Biochemist: This site on zebrafish gamma-glutamylaminecyclotransferase A mixes carboxylates with aromatic rings, so a binder has to cover greasy surface while accommodating charge.

The target is MIAIHILLLVFSNIVLPALCINVFVYGTLKKGQSNYHELTNTTHGQAEFITCARTKDPYPMVIATKDKFPFLLNVPGSGQQVYGEIYNVDQNMLDFLDEFEECPDLYQRTSIQLKILKGNGDSEEAFVYSTSTFDPDWLNKPTFSVYDATGDPGNNCVSRE

The starting minibinder is MEVEERFGRKRLKMNEEEFKEFMKTLKERGIKLAVTAEDILNGKKMAQSVNVDGEEAFLLLRKNDDGSFVALSNAIVDLFMQ

Backbone model:
Amino acid sequence: MIAIHILLLVFSNIVLPALCINVFVYGTLKKGQSNYHELTNTTHGQAEFITCARTKDPYPMVIATKDKFPFLLNVPGSGQQVYGEIYNVDQNMLDFLDEFEECPDLYQRTSIQLKILKGNGDSEEAFVYSTSTFDPDWLNKPTFSVYDATGDPGNNCVSRE
Amino acid sequence: MEVEERFGRKRLKMNEEEFKEFMKTLKERGIKLAVTAEDILNGKKMAQSVNVDGEEAFLLLRKNDDGSFVALSNAIVDLFMQ
């Protein structure tokens, strides 16, 4: 009976992209922020909200210019732990996000260690869009743990209740 | 000189002669850059804050693989579109 079950699974040859890639978003792509609609647009690919998280290490997240885009500076060990959202995405969505984030020119996609906000604070790894190329004076700017430009709490990924 | 806007971000694509004139224009307008035109010609990428008419703005400069040059900045592109 096991062989028949396996054969029936192979018989279903609907090819959907697998959701196998974790991405951590902390800025305009978060639910409630200005670009969230890009994550929900299925013409780009698939994305599923998994959970709230914060960065394991502190990072400087700055709002460096009047355009009010956040920059996560790939300088772990300074700044604050940054709060955001983990999405599980397919390869099509990841390719879109690379384009959307102007990789590698504006942001670079790197791996980051995260602490899950729910449960026992389990660790998780995800891709994140951060930059190693930035104005050195940005290291003197105020840092933030939560990006919010709209006042919409979205998934409410913050430490307090 | 070619202007493009994607995802709310504006850019100029330039050949080498246009890029040299672009850098000269920024200098003449008192916009302070951390790099020279020669740095970018030699393949250095620059991303910094710049002051445009009293406001802090983002500017990224780089050389493309095809030998053209790009400036990514809403404020700087707007300045050149006047």

Structural biologist: Every structure and outcome here is computed rather than measured. Swaps are always in the binder, and each variant is built on, and compared with, the best design so far.

Biochemist: Are F7D and E56W together expected to increase affinity?

Structural biologist: No, a large decrease is expected. In the starting binder, loop residue F7 rests against target F96, E99 and F100, while E56 pairs backbones with target K66 and forms a salt bridge to K141. The variant cannot be placed reliably. Either loss could matter, and the starting design stays.

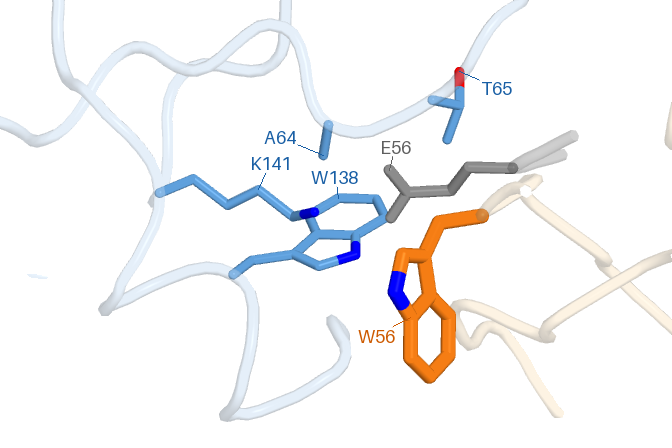
E56W near target A64, T65, W138 and K141, with the old side chain gray, the new one orange and target residues blue. These views use one predicted model apiece and draw its polar contacts as dashes; the text follows the consensus of the predictions, so the two can differ.

Biochemist: Do A47L and A57H undermine what the binder already does well?

Structural biologist: No, they are predicted to build on it, and both carry forward. On strand 3, A47 touches target T133; leucine reaches F71, L106 and W138 and keeps the backbone hydrogen bond to D135. On strand 4, A57 grazes target T65, whereas histidine hydrogen-bonds to D67. Filling a hydrophobic patch plausibly helps, but so might the new polar bond.

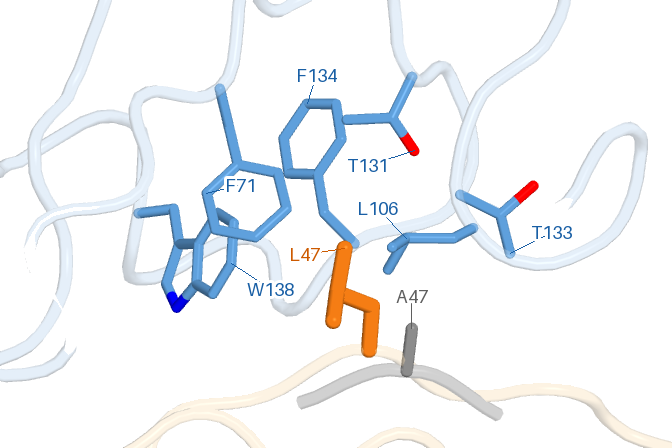
A47L among target F71, L106, T133 and W138.

Biochemist: Is F7N with F58A a favourable change?

Structural biologist: It is predicted to be neutral, so the pair is set aside. Asparagine trades the packing of F7 for hydrogen bonds to target E99, perhaps compensating. Binder F58 lies against target D67 and F69, with a backbone bond to D67; alanine only brushes T65.

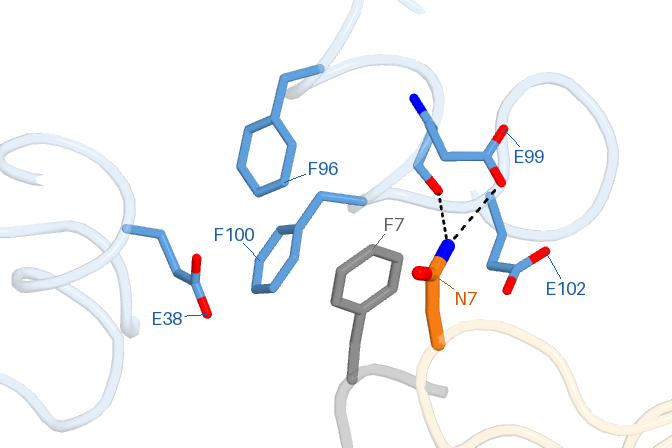
F7N beside target F96, E99 and F100.

Biochemist: Is binding better after K32E, F58A and N64D?

Structural biologist: Better, yes, in the prediction, and all three stay. Binder positions 32 and 64 make no steady contact before or after, and position 58 again gives up target D67 and F69. Elsewhere, binder R9 gains a salt bridge to target E101, and binder L72 meets target L106. The interface may be resettling, but the contacts single out no swap.

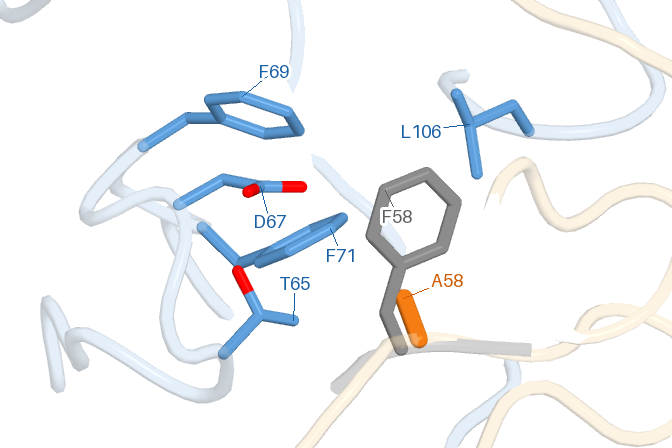
F58A near target T65, D67 and F69.

Biochemist: Should M46R with Q48L raise affinity?

Structural biologist: No, a decrease is expected, so neither is kept. On strand 3, M46 lies against target F134 and D135, while arginine just skims T133. Position 48 touches target D135 either way. Lost packing, or a greasy leucine beside a carboxylate, could be responsible.

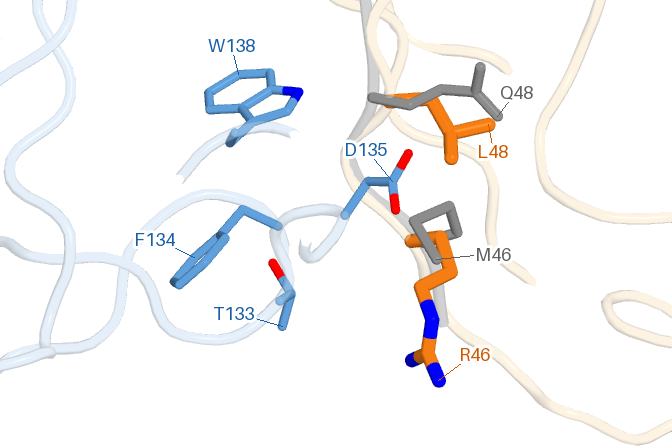
M46R and Q48L beside target T133, F134 and D135.

Biochemist: Does R62F undermine the best design so far?

Structural biologist: No, it improves predicted binding and is kept. On strand 4, R62 forms a salt bridge with target D105; phenylalanine keeps the contact without the charge. That ion pair may be worth little after the cost of shedding water and ordering a flexible arginine.

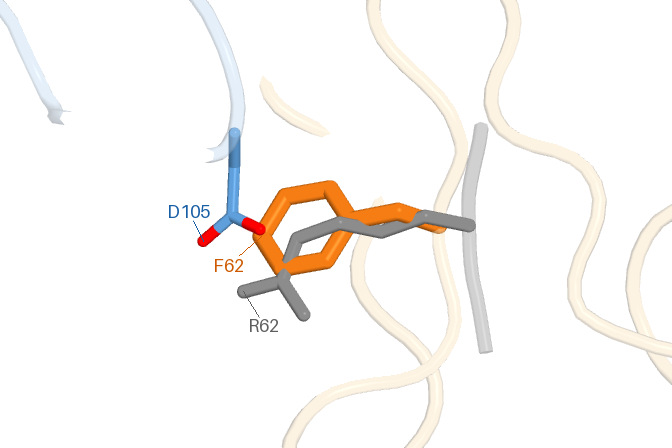
R62F beside target D105.

Biochemist: Would you call R6H favourable?

Structural biologist: Neutral, as modelled, so R6 stays. Its salt bridge from strand 1 to target E99 disappears, and histidine hardly reaches E102. That bridge appears dispensable.

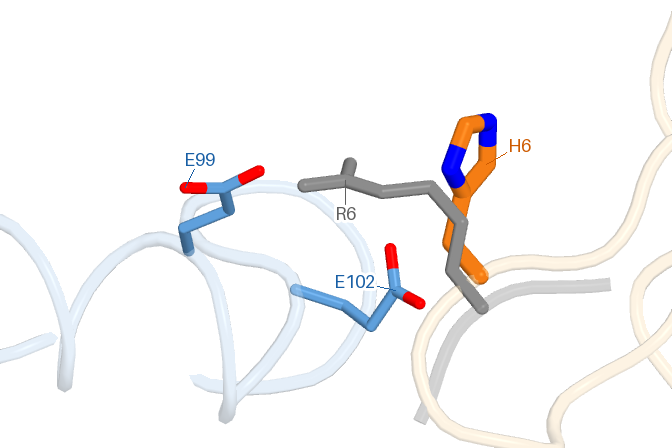
R6H near target E99 and E102.

Biochemist: Is binding better with R9H and Q48Y?

Structural biologist: No, it is predicted to be worse, and both are dropped. From strand 2, R9 hydrogen-bonds to the backbone of target F100, touches L106 and pairs with the charge of E102. Histidine retains only E102, through packing and a hydrogen bond. Tyrosine at 48 loosens the contact with target D135. Losing arginine's reach and charge is a plausible cause, though not an isolated one.

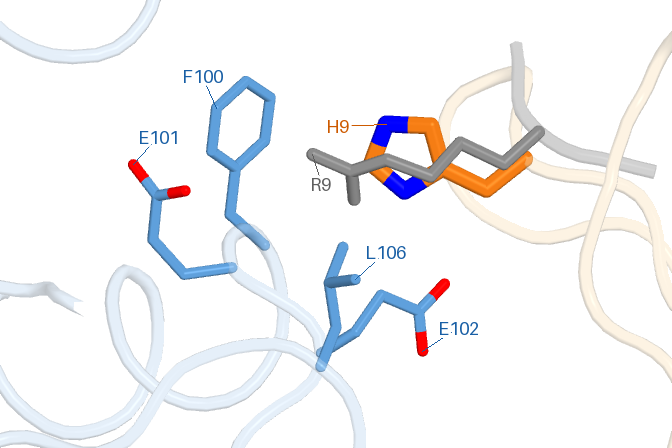
R9H near target F100, E102 and L106.

Biochemist: Are S49Q and H57D expected to increase affinity?

Structural biologist: No change is expected, and neither is adopted. On strand 3, S49 hydrogen-bonds to target W138 and the A64 backbone; glutamine adds bonds to D135 and K141. Meanwhile, H57 leans on target K66, whereas aspartate sits near the like charge of D67. Gain and penalty may cancel.

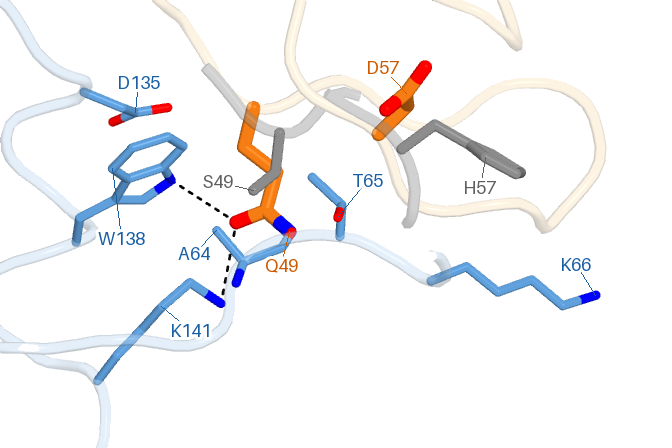
S49Q and H57D near target A64, K66, W138 and K141.

Biochemist: Does E55Y weaken the interface?

Structural biologist: No, it keeps pace in the prediction, though E55 stays. This strand 4 glutamate forms a salt bridge with target K66, while tyrosine finds no lasting partner. That ion pair seems to contribute little.

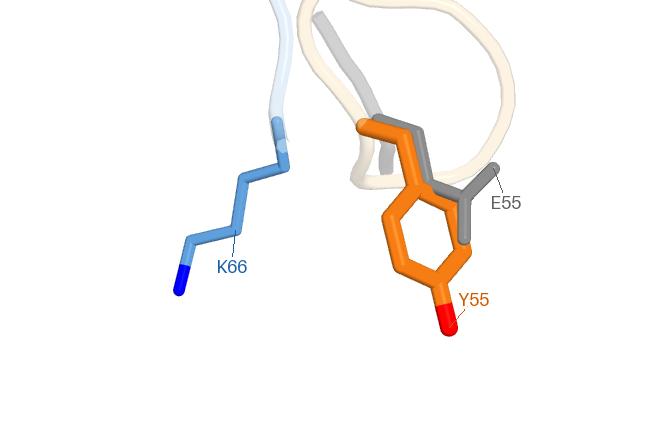
E55Y near target K66.

Biochemist: Are F7E and L47V favourable?

Structural biologist: No, they are predicted to be strongly unfavourable and are discarded. Of the target partners of F7, glutamate keeps only F100, and it approaches the negative E38. Valine retains leucine's contacts and adds target F134. I suspect the acid, since both variants with one at position 7 fare badly, but each includes a second swap.

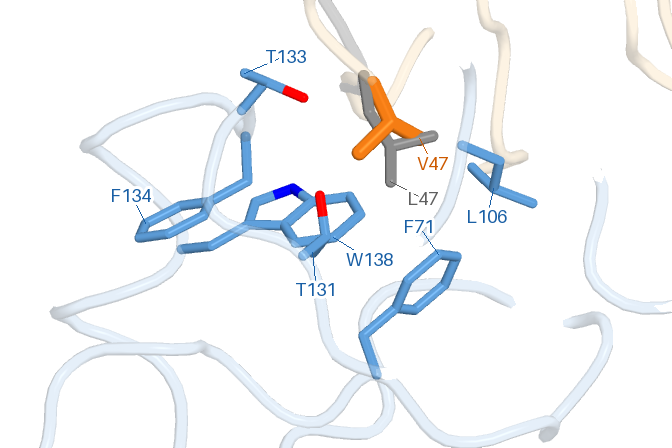
L47V among target F71, L106, F134 and W138.

Biochemist: Is binding better after S49F?

Structural biologist: Predicted binding is unchanged, so serine stays. Its hydrogen bonds give way to ring packing against target I63, A64, F71, W138 and K141, apparently an even trade.

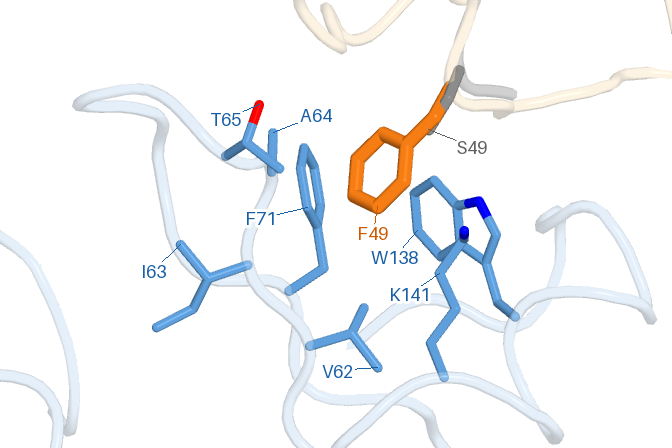
S49F among target I63, A64, F71, W138 and K141.

Biochemist: Should M46A increase affinity?

Structural biologist: No change is expected, and M46 remains. Methionine touches target D135 and alanine has no steady partner, so that contact seems to add little.

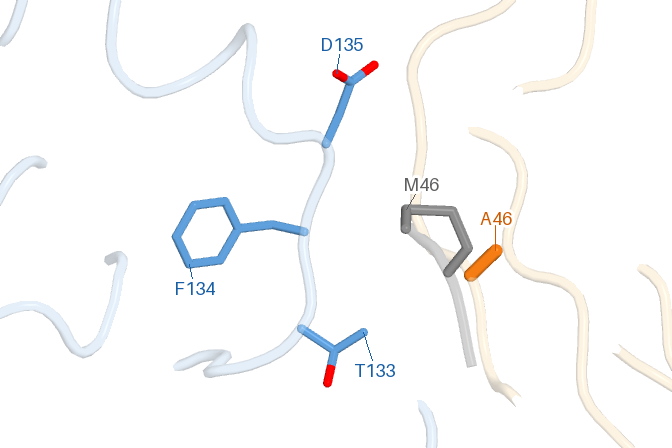
M46A near target T133, F134 and D135.

Biochemist: Does F62Y undermine what phenylalanine achieves?

Structural biologist: No, it is predicted to build on it slightly, and it carries forward. Both rings rest against target D105. A hydroxyl may suit those polar surroundings, but no new contact explains the gain.

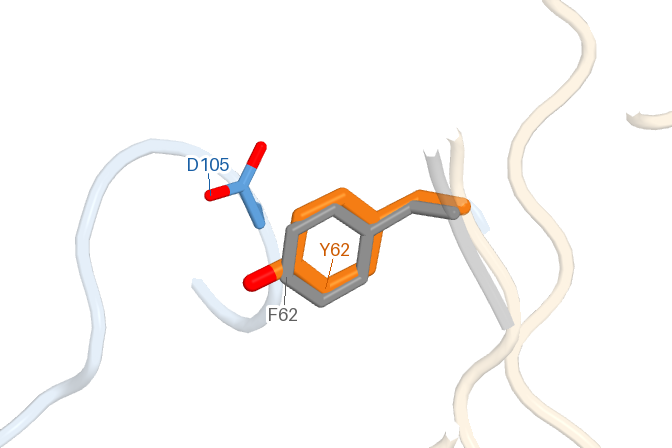
F62Y beside target D105.

Biochemist: Is L47M with S49Y favourable?

Structural biologist: No, it is modelled as unfavourable, and neither is kept. Methionine holds leucine's contacts and adds target F134. Tyrosine keeps the bond to target A64, loses that to W138, and presses against both, plus F71 and K141. Binder E56 loses its backbone pairing with target K66, though that also happens harmlessly with S49F. Two longer side chains may crowd one patch.

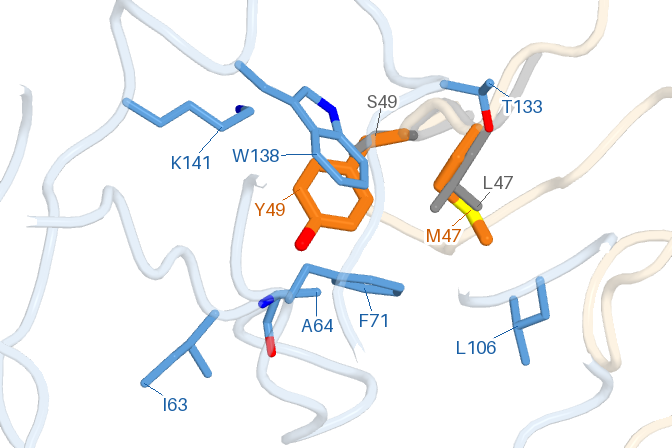
L47M and S49Y near target A64, F71, L106 and W138.

Biochemist: Is binding better after S49A, or not?

Structural biologist: It is unchanged in the prediction, and serine is retained. Alanine simply touches target W138, suggesting that serine's two hydrogen bonds are optional.

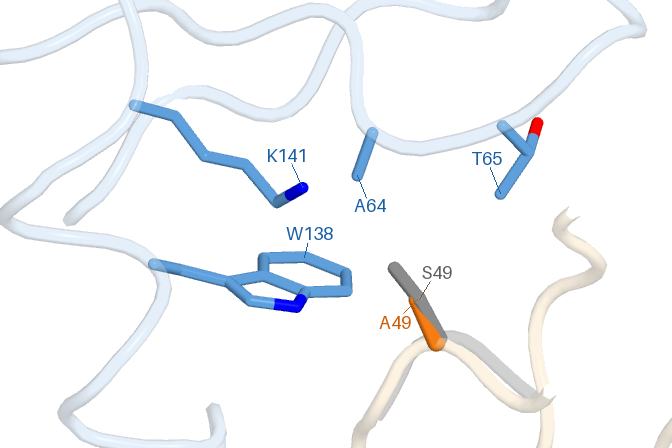
S49A near target A64 and W138.

Biochemist: Which design is best overall?

Structural biologist: The one carrying K32E, A47L, A57H, F58A, R62Y and N64D, which is predicted to bind far better than the start, with a confidently modelled interface.

Its sequence is MEVEERFGRKRLKMNEEEFKEFMKTLKERGIELAVTAEDILNGKKMLQSVNVDGEEHALLLYKDDDGSFVALSNAIVDLFMQ

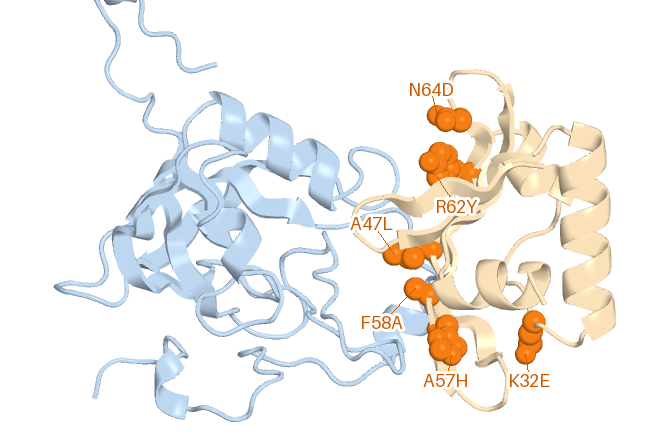
The final complex, with the target pale blue, the binder pale orange and side chains that differ from the start as orange spheres.

Biochemist: So what does this target want from a binder?

Structural biologist: The predictions favour leucine at binder position 47 against target F71, L106 and W138, on a strand paired with the backbone of T133 and D135. They also favour keeping binder F7 on target F96 and F100, and the long, positive binder R9 at target E102. Those preferences rest on combined swaps, and asparagine at 7 is tolerated in one. The cleanest evidence is for an aromatic ring at 62 against target D105, with tyrosine slightly ahead.

Binder positions 6, 46, 49 and 55 each tolerate single swaps, and 58 needs no ring. The changes to avoid appear to be an acid at 7, enlarging 47 and 49 together, and pairing a bulky replacement for Q48 with either R9H or M46R.